# Mutating a nanobody against ribosomal protein L30

A proline at the start of a helix is the landmark of this site on bacterial 50S ribosomal protein L30. An acidic loop leads into it, and arginine, glycine, methionine and histidine follow along the helix.

Target sequence: MLRIKLVKSPIGQNPKNRATTQALGLRKISQVIEKEDTPSVRGMVHAIHHMLQVWDGETLIHDGTKVRKKATRKGRKPSEKRGADK

Starting nanobody (VHH): QVQLVESGGGLVQAGGSLRLSCAASGIFSSISYMGWYRQAPGKERELVAGIVGIGGPTYYADSVKGRFTISRDNAKNTVYLQMNSLKPEDTAVYYCAAGRLTSSGKDYWGQGTQVTVSS

Computed backbone of the complex, before any changes:
């Protein structure tokens, strides 16, 4: 049995991730549901794990609050910064 | 009429490697998730690794992270589990599994393949 908590809003997600959230029965941030550990449930959980906290019994196996987005900050392109003096 | 066929299990010494294969046959056009579960004697079944869709996210249990690698060959509709640095605690029956990312999707299971790691 898995305990699943929604920790990120589905509103800002692409249509596929929103549909997956809805298929799990999650609607609002902080909502908690329980689901059987099946391949279909695991597939949904893994697809949107960045939006979830998931427990297997008492063990936290996914923590979306700790899924740090890779730095997506725009790095300076070398040509942009150096174009003036080259 | 959907069938998952595992292969690659066997007996190996600790520190060794095995590669499991899972070929999907039948009508699997809508399968979005494939993965590997394992069950040791007297223990509950646990997820080992999974892969979502084509090129989608992968998952690994903490106990196998860095040692096991899941991959998928979409042309062959086959999933692989490369198991390196095997330990006696990896001894279990390994099951291939598949499912759809829907509330009404069917789950599919292989018959299992035994992996035994001797010390």

All structures and outcomes here were computed, and none was measured. Residues are numbered sequentially along each chain, without an antibody numbering scheme.

In the starting model, the nanobody's Tyr33, Tyr37, Ala97, Asp107 and Trp109 surrounded target Pro39. Each mutant was built on the reference, the best design up to that point, and compared with it.

## Y59F

Y59F in CDR2 ranked worse than the reference. Tyr59 had rested against target His46 and His62, whereas the phenylalanine mutant had no reliable pose. Only the hydroxyl was removed, which suggests that a polar tip suits these histidines. The starting design stayed the reference.

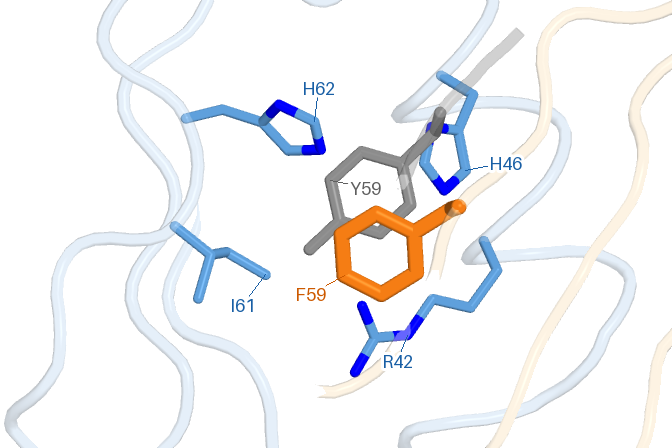
Y59F near target His46 and His62, with the old side chain gray, the new one orange and target residues blue. Only one of the repeated predictions is pictured each time, with dashes for its possible hydrogen bonds; only those that persist from model to model count as bonds in the text.

## V52W

V52W, also in CDR2, was less likely to bind, by the model, and was dropped. Val52 had touched target His46 and Ala47, but the mutant could not be placed with confidence. The indole was probably too bulky so close to the helix.

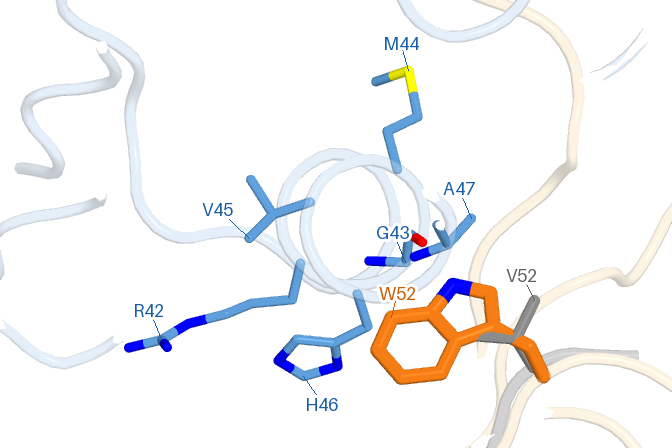
V52W laid onto the earlier pose, beside target His46 and Ala47.

## D107P

D107P in CDR3 scored far below the reference and was discarded. Asp107 had packed against target Pro39 and hydrogen-bonded to both the side chain and backbone of Ser40. Proline cannot supply those side-chain bonds and restricts the loop, and either effect might explain why no dependable pose emerged.

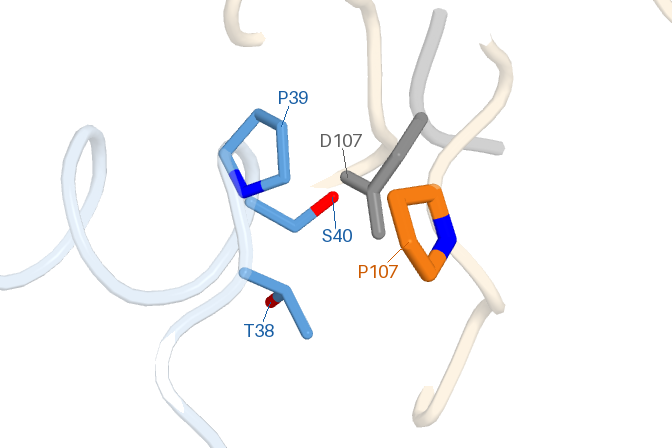
D107P with target Thr38, Pro39 and Ser40.

## G99N

G99N in CDR3 was predicted to diminish binding and was not kept. Gly99 had only grazed target Pro39 and Ser40, yet asparagine left the pose uncertain. There may be little room here, or the loop may need glycine's flexibility.

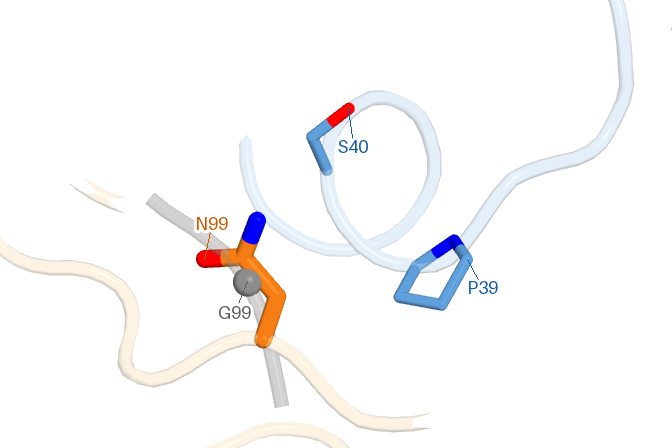
G99N beside target Pro39 and Ser40.

## Y33E

Y33E in CDR1 ranked far worse and was rejected. Tyr33 had lain across target Pro39, Arg42, Gly43 and His46, and the mutant had no trustworthy pose. Although glutamate could in principle pair with Arg42, this patch seemed to need the broad face of a ring.

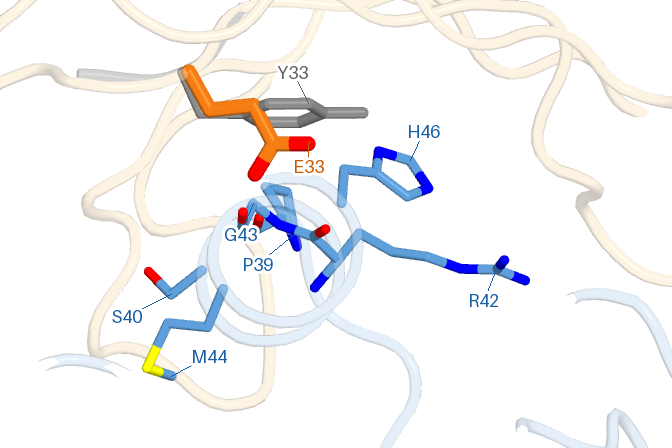
V52A's predecessor, Y33E, laid onto the earlier pose near target Pro39, Arg42, Gly43 and His46.

## V52A

V52A was predicted to bind more tightly and became the reference. Alanine kept the contact with target His46 and gave up Ala47. Framework Tyr37 gained packing against target Asp37 and Thr38, plus a hydrogen bond to the Thr38 backbone. Meanwhile, nanobody Tyr33 lost His46, and Tyr59 lost both histidines. Taken with V52W, this suggests that a small side chain lets the nanobody settle toward the acidic loop.

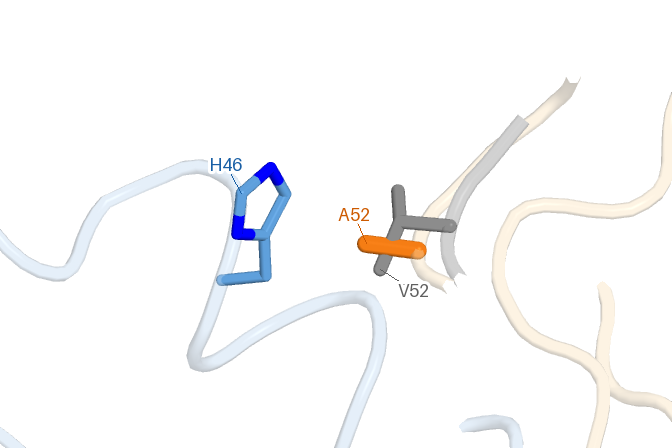
V52A beside target His46, with the old binder laid onto the new pose.

## R100L

R100L in CDR3 left the ranking essentially unchanged and was not adopted. Arg100 had only brushed target Ser40 in the reference, and leucine made no lasting contact. The positive charge apparently contributed little.

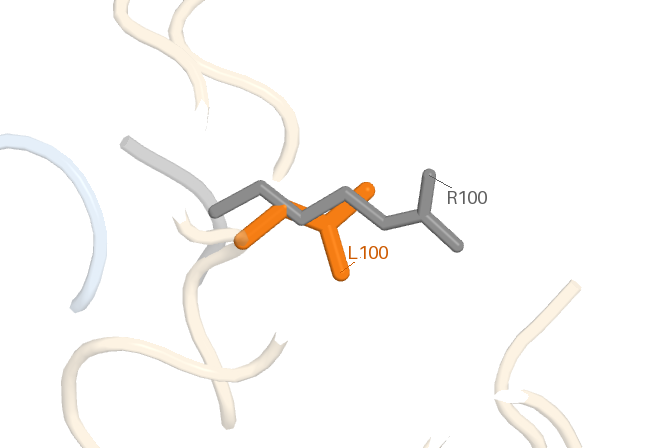
R100L, with no target residue close enough to draw.

## D107E

With D107E, the model found binding far less likely, so aspartate stayed. Asp107 by then hydrogen-bonded to target Thr38 as well as Ser40, while glutamate gave no convincing pose. The charge was the same, so the extra methylene probably carried the carboxylate out of position.

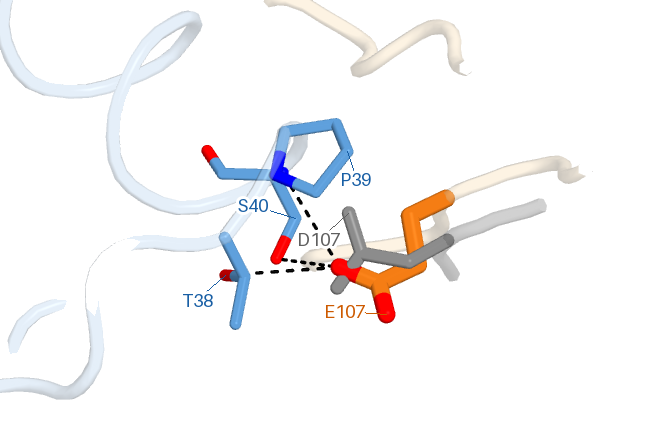
D107E with target Thr38, Pro39 and Ser40.

## P57T

P57T in CDR2 scored above the reference and was carried forward with V52A. Threonine packed against target His46 as proline had, and framework Trp109 gained a contact with target Thr38. Releasing proline's backbone constraint may have eased the fit, though the local contacts did not explain the gain.

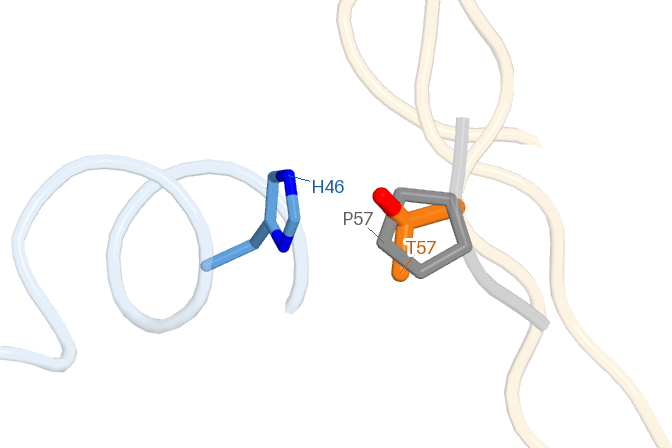
P57T beside target His46.

## G53S

G53S in CDR2 ranked about level with the reference and was left out. Neither residue touched the target consistently. Nanobody Trp109 lost its contact with target Thr38 at no evident cost.

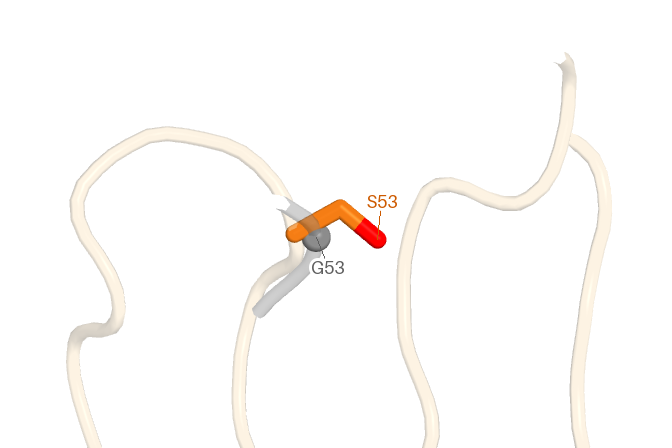
G53S, with no target residue within drawing range.

## D107S

D107S was predicted to bind more weakly and was set aside. Serine kept the packing against target Pro39 and the hydrogen bonds to Ser40, but lost Thr38 and the packing against Ser40. Nanobody Tyr59 traded target Ile61 for His62 and a hydrogen bond to His46. A short polar residue thus seemed to do part of aspartate's job, whereas proline and glutamate had not even held a clear pose.

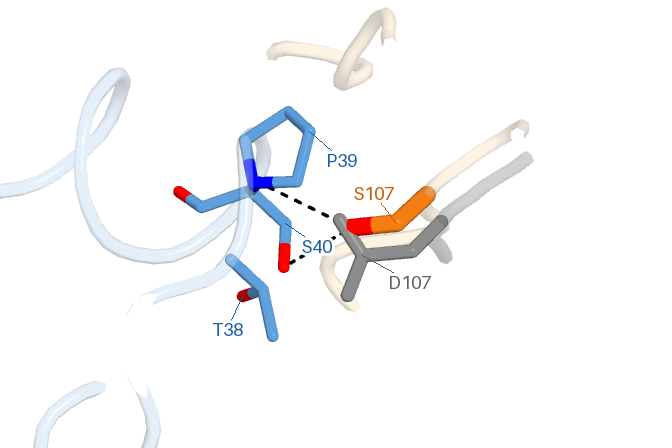
D107S with target Thr38, Pro39 and Ser40.

## S103P

S103P in CDR3 ranked worse and was not retained. Both residues made only glancing contact with target Ala23, but nanobody Asp107 and Trp109 lost their packing against target Thr38. Proline may have shifted the loop in this background.

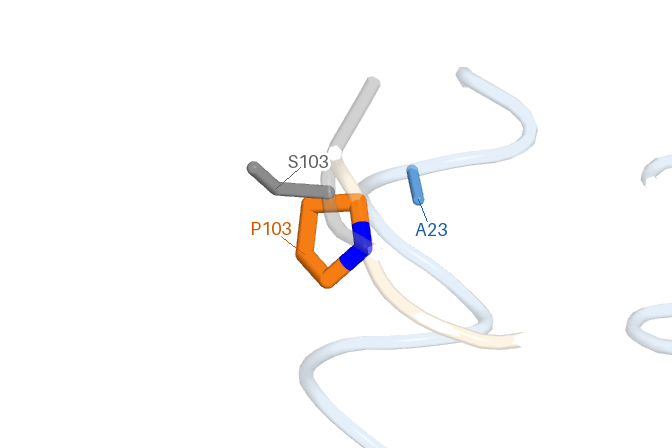
S103P near target Ala23.

## K106E

K106E in CDR3 was predicted to diminish binding sharply and was discarded. Lys106 had scarcely reached target Ser40, yet the mutant had no reliable pose. That light contact could not explain the drop. One possibility is that a second negative charge beside Asp107 was unfavorable near the target's acidic loop.

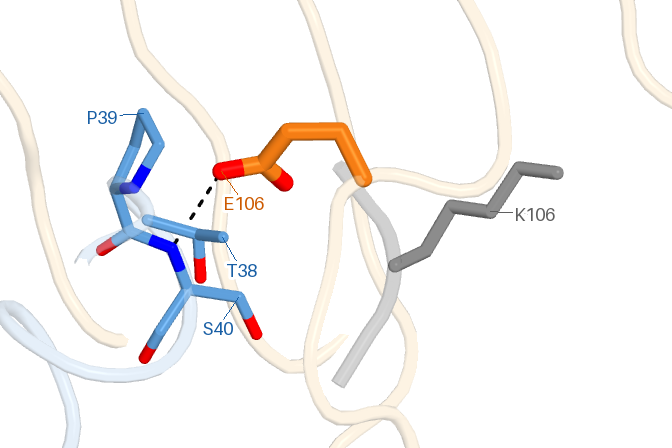
K106E with target Thr38, Pro39 and Ser40.

## Y33F

By the model, Y33F was more likely to bind, and it joined V52A and P57T in the reference. Phenylalanine stayed against target Pro39 and Arg42 but no longer touched Gly43. Nanobody Tyr59 left target Ile61, packed against His62 and hydrogen-bonded to both histidines, while Asp107 and Trp109 lost their packing against target Thr38. Together with Y33E, this pointed to the ring as the useful part of residue 33, with the hydroxyl dispensable.

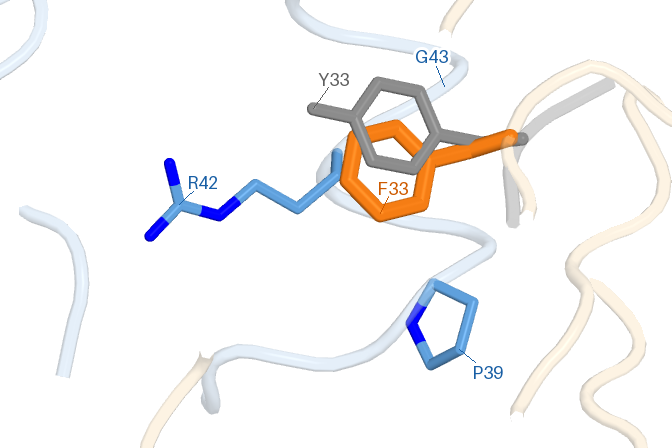
Y33F with target Pro39, Arg42 and Gly43.

## T102G

T102G in CDR3 scored about the same, so the reference stood. Threonine and glycine both skimmed target Ala23 and Met44. Nanobody Asp107 lost its packing against target Ser40 without a clear penalty.

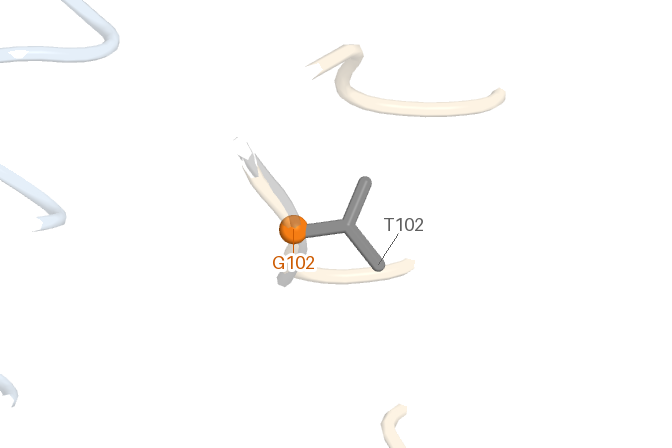
T102G, with no target residue near enough to show.

## S103P with Phe33

On the Phe33 reference, S103P made no appreciable difference to predicted binding and was not kept. Contact with target Ala23 remained marginal, and nothing changed elsewhere. The Thr38 packing that proline had disturbed earlier was already absent, which may explain why it cost nothing here.

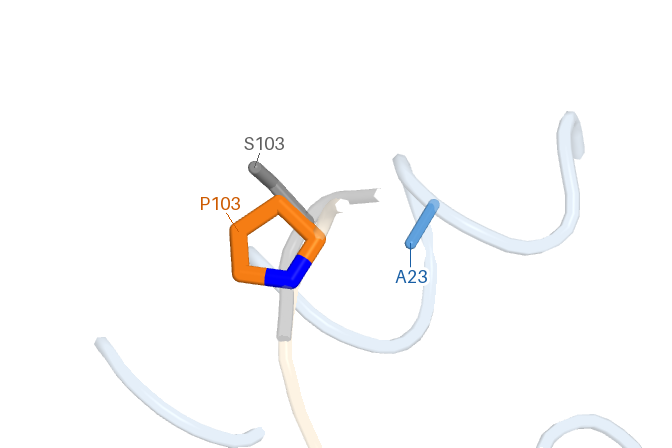
S103P in the Phe33 background, near target Ala23.

## G105H

G105H in CDR3 scored far below the reference and was rejected. The Gly105 backbone had hydrogen-bonded to target Ser40, and with histidine the model found no settled pose. An imidazole probably crowded this close approach or disfavored the backbone shape needed for the bond.

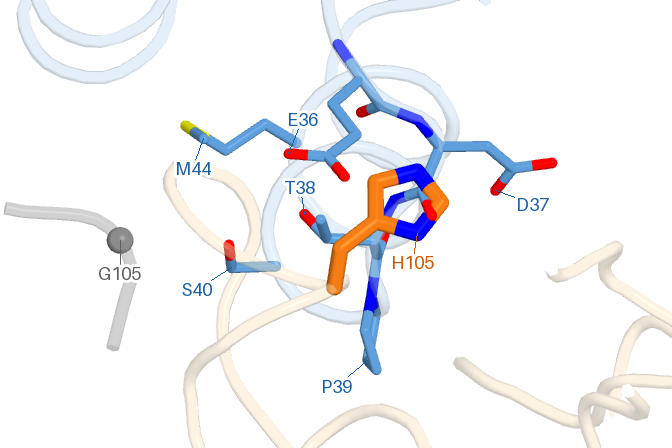
G105H laid onto the earlier pose, near target Thr38, Pro39, Ser40 and Met44.

## The resulting design

The best design was Y33F/V52A/P57T, which ranked far better than the start and had a confidently predicted interface.

Final sequence: QVQLVESGGGLVQAGGSLRLSCAASGIFSSISFMGWYRQAPGKERELVAGIAGIGGTTYYADSVKGRFTISRDNAKNTVYLQMNSLKPEDTAVYYCAAGRLTSSGKDYWGQGTQVTVSS

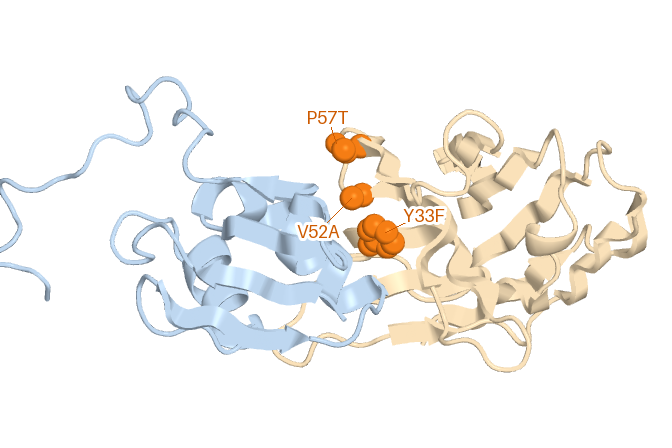
The whole final complex, with the target pale blue, the nanobody pale orange and the mutated side chains as orange spheres.

## What this target wants

The predictions favored a largely aromatic enclosure for target Pro39, made by nanobody Phe33, Tyr37, Ala97 and Trp109. At position 33, phenylalanine ranked above tyrosine and glutamate far below it. At target Ser40, they favored Asp107, whose short carboxylate side chain also reached Thr38, and Gly105, which bonded through its backbone. Near target His46, they favored a small residue at 52, threonine over proline at 57, and tyrosine at 59, which also engaged His62.

Other nanobody contacts were modelled but never varied. Tyr37 hydrogen-bonded to target Asp37 and Thr38, Arg45 formed a salt bridge with Glu36, Leu47 packed against Arg42, and Leu101 lay against Met44 and Ala47.

The predictions argued against bulk at 52, the larger residues tried at Gly99 and Gly105, glutamate at 33 or 106, loss of the Tyr59 hydroxyl, and every tested replacement of Asp107. The mutations at 53, 100 and 102 were neutral, and proline at 103 was neutral at best.